The target is a Tat pathway signal protein from Brevundimonas, possibly a single domain of it.

Target sequence: MDRRQMITGLWASSCLMAAAPAAYAGPKAEGGSSAGGQLRMALTNATVLRRTGRRGVMSVESTLDIADGALFERAKLSQPRLNAAFNEAIQLYASRMLPHAVPDLNAITATLQRATDCVLGRAGAKVLLGTVMVT

Starting binder sequence: SEYERILREIERLIDEVLESGGGEDAYEKLRRYIKENPIRGPDYLYLPDNPSFYSREERLKKMRMIKRVAREFLEEERRREQ

The two are predicted to dock like this:
Amino acid sequence: MDRRQMITGLWASSCLMAAAPAAYAGPKAEGGSSAGGQLRMALTNATVLRRTGRRGVMSVESTLDIADGALFERAKLSQPRLNAAFNEAIQLYASRMLPHAVPDLNAITATLQRATDCVLGRAGAKVLLGTVMVT
Amino acid sequence: SEYERILREIERLIDEVLESGGGEDAYEKLRRYIKENPIRGPDYLYLPDNPSFYSREERLKKMRMIKRVAREFLEEERRREQ
């Protein structure tokens, strides 16, 4: 019966406890000797239905602004997971957009912020949107 | 139309950014214009609020791409009106 821990899975499920990302870190003995920075994320694209009824592409550019040097290094090491989580978050957002809707930049930022905090296991990496287009 | 007029002004402001070699003042003028005149036609465009989001070289590259996109928006709108 050792399956009580269904932690299942993988990190994908572990986000349900979003209220406890801080439980992730161990002691903070690591002193942050490195500087923070900005980390440009891979461009994300998703299919949307334009107002004309044709299929279009929404593209979202973003950067993480991270003041804490240790978190910045963790984000760099986690960038493949961050990029995948961003792609998934944007594809999900786009799949729920109504055909006449304009992208909601606040909602897009919020869903990318949640994905970031979940992958990194804590807050502190601020999502900044770059260019957002529907073409 | 108002949509076409906004797109032509955006293209003109993009040319100012290109002529300045990606200058920050020209870029800020374009960014503010887009923010104050949001595209409400069949397409959408947003530039980041932070003027330092792009380096000078990134601004030039982005402006060339957005200029091409704006021309495509104008062509599509012209066909739709015909």

Every structure and outcome here is a prediction, with no measured affinity behind it.

Problem: Could F53E, in a binder loop, boost predicted affinity for the target?

Solution: No, predicted binding drops sharply. F53 lies against target R40, S62, T63 and L128 through G130, and hydrogen-bonds to R40 through its backbone. The mutant cannot be placed reliably, which suggests that a charged carboxylate cannot stand in for the ring. The starting design remains the baseline.

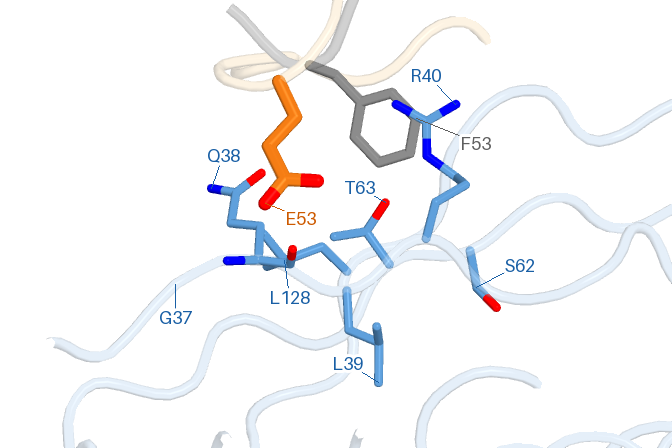
F53E overlaid on the baseline pose near R40, T63 and L128, with the old side chain gray, the new one orange and target residues blue. These views use one predicted model apiece and draw its polar contacts as dashes; only those that persist from model to model count as bonds in the text.

Problem: I need a binder at least as good as the baseline. Does E58P, in its third helix, clear that bar?

Solution: No, it is predicted to fall short. E58 forms a salt bridge with target R40, whereas proline makes no lasting contact and may also disturb the helix.

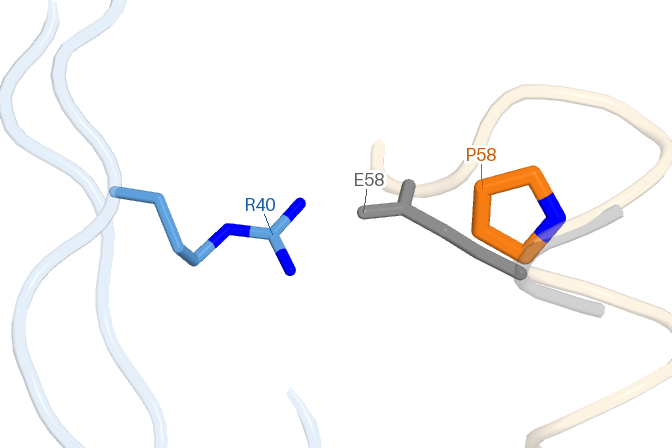
E58P beside target R40.

Problem: Do the loop replacements G41N and D43N undermine what the baseline already does well?

Solution: No, they greatly improve predicted binding. N41 grazes target H100, where glycine had no regular partner, and N43 trades a salt bridge with target R50 for a hydrogen bond. Binder V69 also gains contact with target M133. Neither replacement can be credited alone, and both enter the baseline.

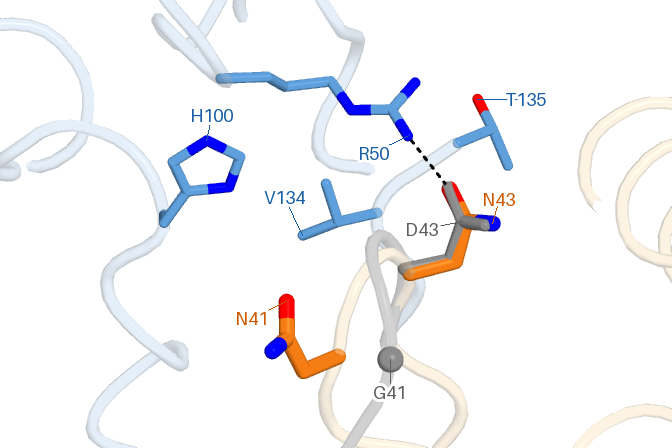
G41N and D43N near target R50, H100, V134 and T135.

Problem: Following L45F, in the binder's strand, how does the mutant compare with the baseline?

Solution: It is predicted to bind far worse. Both side chains rest against target M133, but binder L47 loses target T131 and binder V69 loses M133, although binder P42 gains target R50. The larger ring may unsettle the surrounding fit.

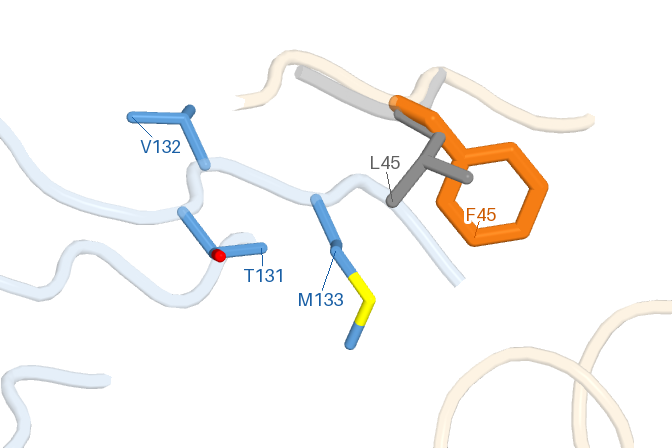
L45F with target T131, V132 and M133.

Problem: Could F73L, in the third helix, boost predicted affinity?

Solution: No, it is expected to weaken binding greatly. F73 leans on target T135, which the smaller leucine apparently cannot reach. Binder V69 also loses target M133, and new contacts from binder N43 and K62 do not seem to compensate.

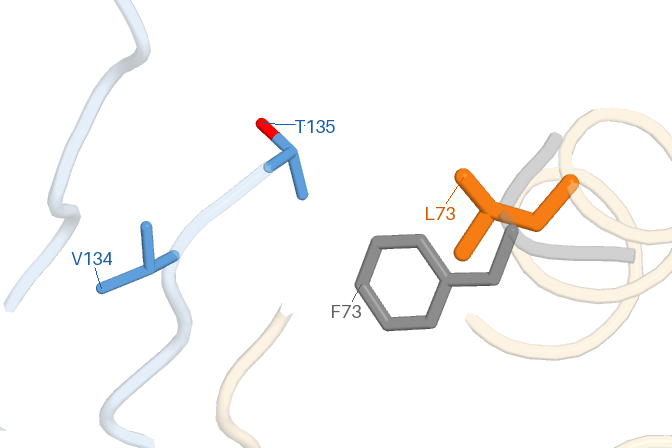
F73L near target V134 and T135.

Problem: Does the strand replacement L45V at least match the baseline?

Solution: No, it is predicted to fall far short. Valine still meets target M133, and binder I66 joins it, but binder L47 and F73 lose target T131 and T135, respectively. With both a larger and a smaller residue faring badly, leucine's shape seems to matter.

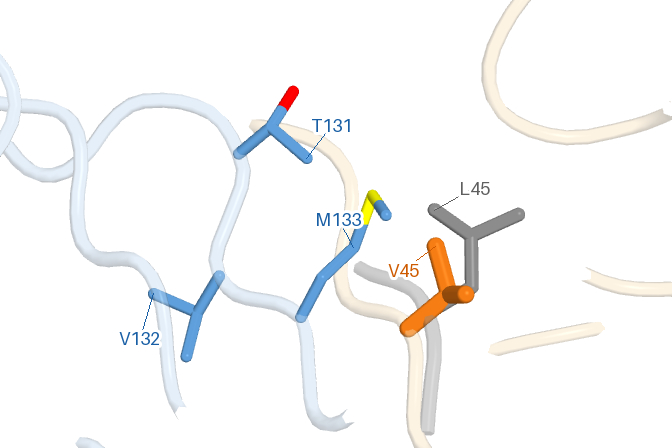
L45V with target T131, V132 and M133.

Problem: Do N43L in the loop and Y46F in the strand undermine the baseline?

Solution: Yes, predicted binding suffers severely. Binder position 43 loses its hydrogen bond to target R50. Y46 touched target L105 and paired backbones with V132, while F46 only skims G130 through V132 as the binder repositions. Either replacement could be responsible.

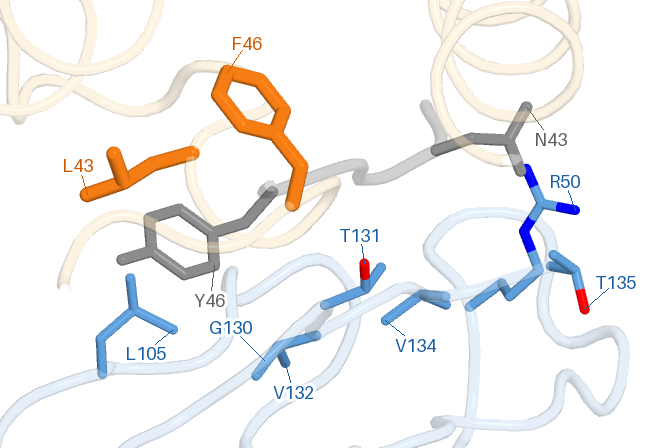
N43L and Y46F near target R50, L105 and V132.

Problem: Following K62W and R80H, both in the third helix, how does the mutant compare?

Solution: Its predicted binding is much worse, and its placement is uncertain. Tryptophan cannot reproduce the salt bridge from K62 to target E61. Removing R80 might ease repulsion from target R51, but the two effects cannot be separated.

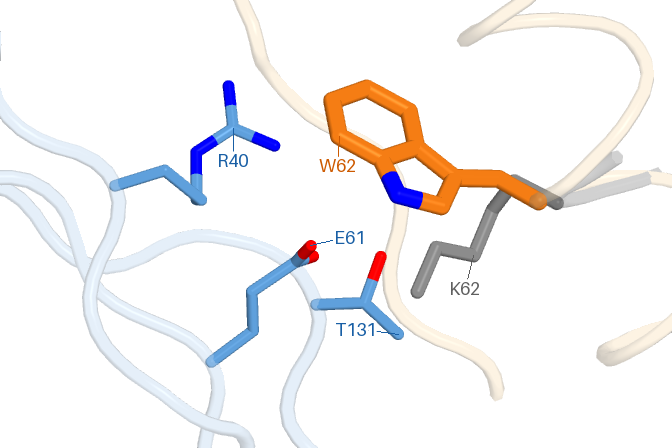
K62W overlaid on the baseline pose near target R40, E61 and T131.

Problem: Could the loop replacement N43A boost predicted affinity?

Solution: No, it is predicted to reduce binding steeply. Alanine gives up the hydrogen bond to target R50 and merely brushes V134. Made alone, this change argues for a polar partner for R50.

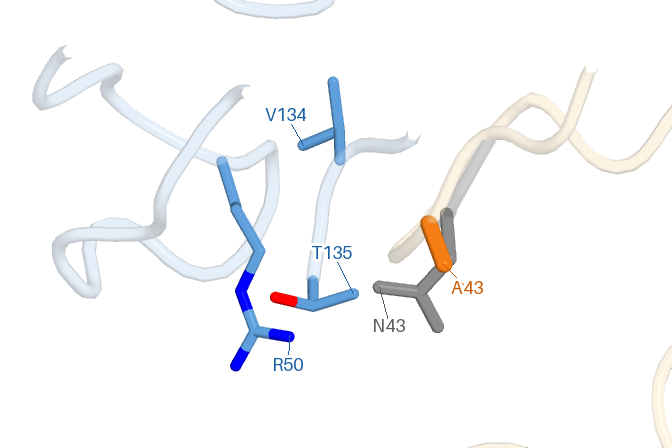
N43A near target R50, V134 and T135.

Problem: Does P42D, in the same loop, meet the baseline's standard?

Solution: Yes, it is predicted to surpass it. Proline hardly reaches target R50 and R51. Aspartate nestles against both, with a backbone hydrogen bond to R50 and a salt bridge to R51. This closer fit plausibly outweighs binder L47 slipping from target T131. P42D joins the baseline.

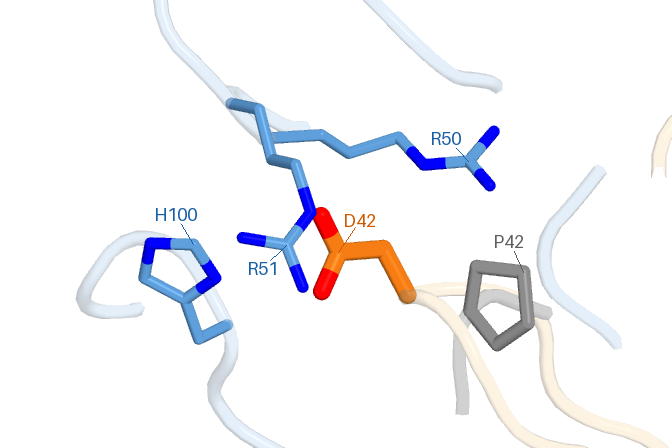
P42D with target R50, R51 and H100.

Problem: Do the loop replacements L47I and F53Y undermine the baseline?

Solution: No, the mutant keeps pace in the prediction. Binder position 47 grazes target T131 either way. Y53 preserves the contacts of F53 and adds hydrogen bonds to target T63, without evident benefit. Neither replacement is kept.

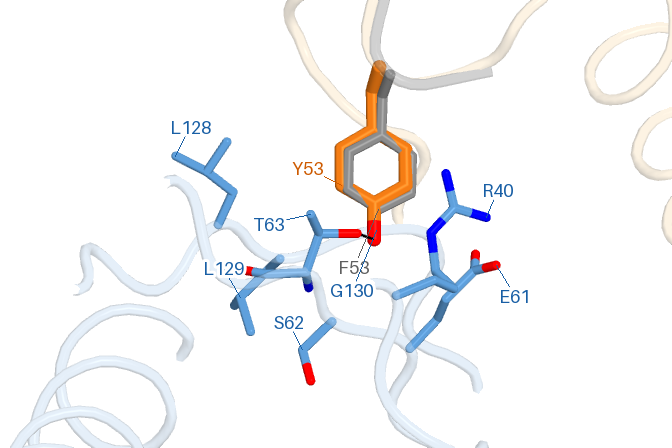
F53Y among target R40, T63, L128, L129 and G130.

Problem: Following L47R in the loop and V69Y in the third helix, how does the mutant compare?

Solution: It is predicted to bind far worse, with no dependable docking position. L47 only brushed target T131, while V69 sat against M133. The new charge, the bulky ring or both may be at fault.

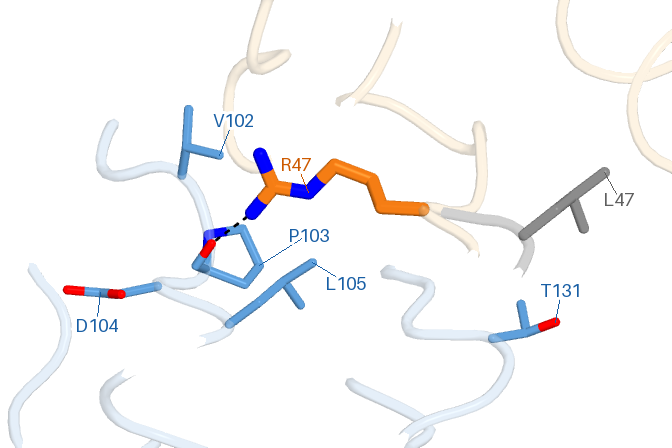
L47R near target V102, P103, L105 and T131.

Problem: Could L47E in the loop and K62L in the third helix boost predicted affinity?

Solution: No, they are expected to cut it sharply. E47 still skims target T131, but L62 gives up the salt bridge to target E61 and meets V57 and S59. The binder moves, making some new contacts while its D42, Y44 and F53 lose target R51, L105 and L128, respectively. The blame cannot be assigned to one replacement.

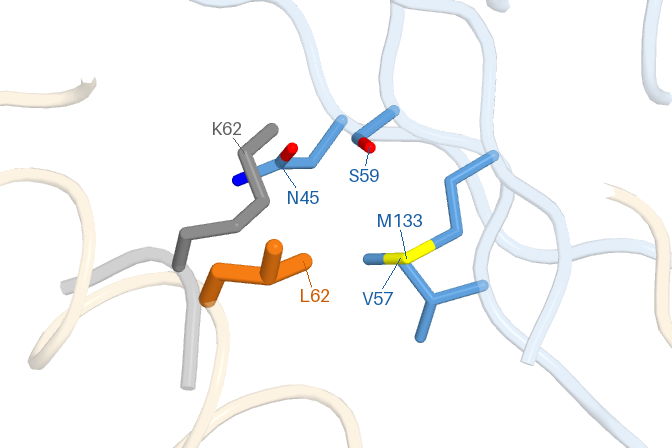
K62L near target V57, S59 and M133, with the old binder overlaid on the new pose.

Problem: Is E76I, in the third helix, at least as good as the baseline?

Solution: Yes, it is predicted to match it. E76 formed a salt bridge with target R54 in the starting design but now scarcely reaches it, so isoleucine's lack of contact probably costs little. The baseline stays.

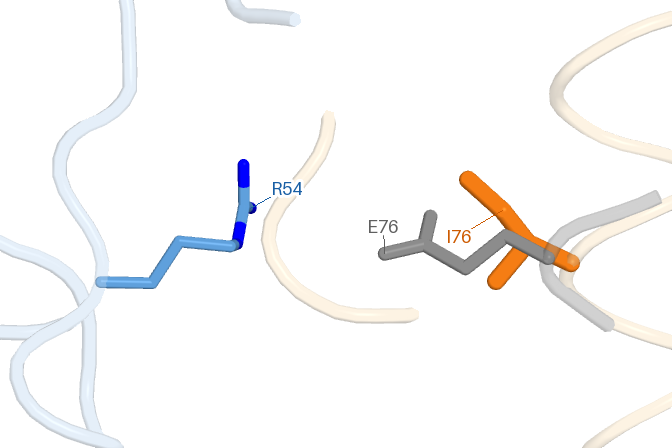
E76I near target R54.

Problem: Does M65R, in the same helix, undermine the baseline?

Solution: No, predicted binding holds about level. M65 rests on target M133, whereas arginine only brushes target L43 and M133. That methionine contact appears dispensable, but the replacement is not adopted.

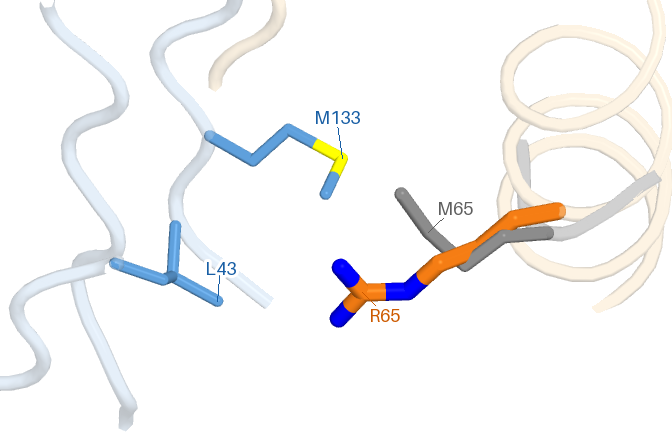
M65R near target L43 and M133.

Problem: Following the loop replacement L47I alone, how does the mutant compare?

Solution: It is predicted to bind comparably and is not kept. Both isomers make only glancing contact with target T131. This suggests that F53Y was also roughly neutral in the earlier pair.

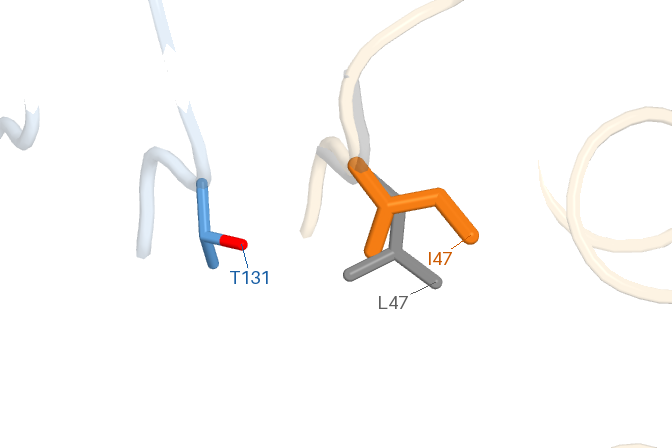
L47I beside target T131.

Problem: Could the loop replacement D42N boost predicted affinity?

Solution: No, modelled binding stays about level. Asparagine retains the contact and backbone hydrogen bond with target R50, and exchanges the R51 salt bridge for a hydrogen bond to that residue's backbone. The advantage over proline therefore seems not to require a negative charge. D42 stays.

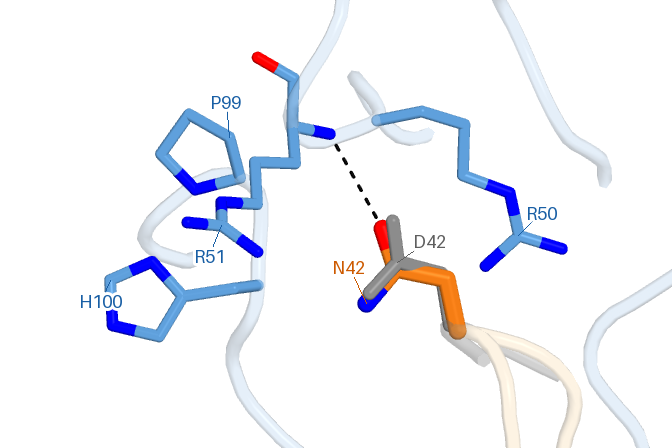
D42N with target R50, R51, P99 and H100.

The best design carries G41N, P42D and D43N, and is predicted to bind far better than the start, with a confidently modelled interface.

Final binder sequence: SEYERILREIERLIDEVLESGGGEDAYEKLRRYIKENPIRNDNYLYLPDNPSFYSREERLKKMRMIKRVAREFLEEERRREQ

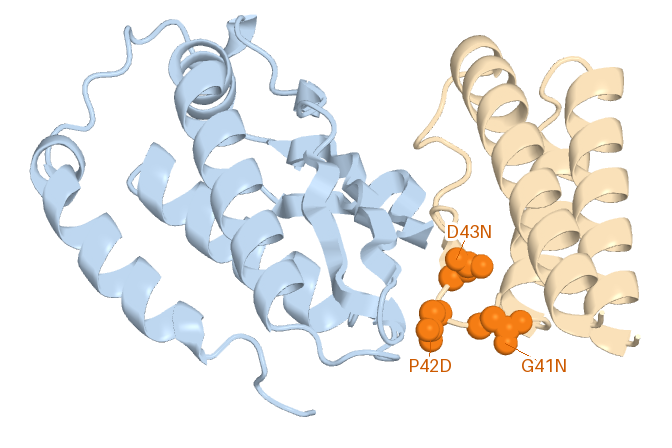
The final complex, with the target pale blue, the binder pale orange and side chains that differ from the start as orange spheres.

The predictions favor a binder whose strand pairs with the target's, using Y44 and Y46 to bond to the backbone of V134 and V132 and to cover nearby hydrophobic residues such as L105. Just before that strand, they favor small polar residues facing target R50 and R51: aspartate or asparagine at binder position 42, and asparagine at 43.

An aromatic ring suits binder position 53, against target R40, T63 and L128 through G130, and phenylalanine suits 73, against T135. Leucine is preferred at 45, even though its contact with target M133 is no longer evident in the final model. Binder Y54 hydrogen-bonds to target E61 and T131, though it is never varied. The salt bridges from binder E58 to target R40 and K62 to target E61 look worth keeping, as does V69 against M133, although 62 and 69 change only alongside other positions.

Binder positions 65 and 76 tolerate the replacements tried, and 47 accepts isoleucine. The predictions disfavor glutamate at 53, proline at 58, resizing 45, shrinking 73 and removing the polar group at 43.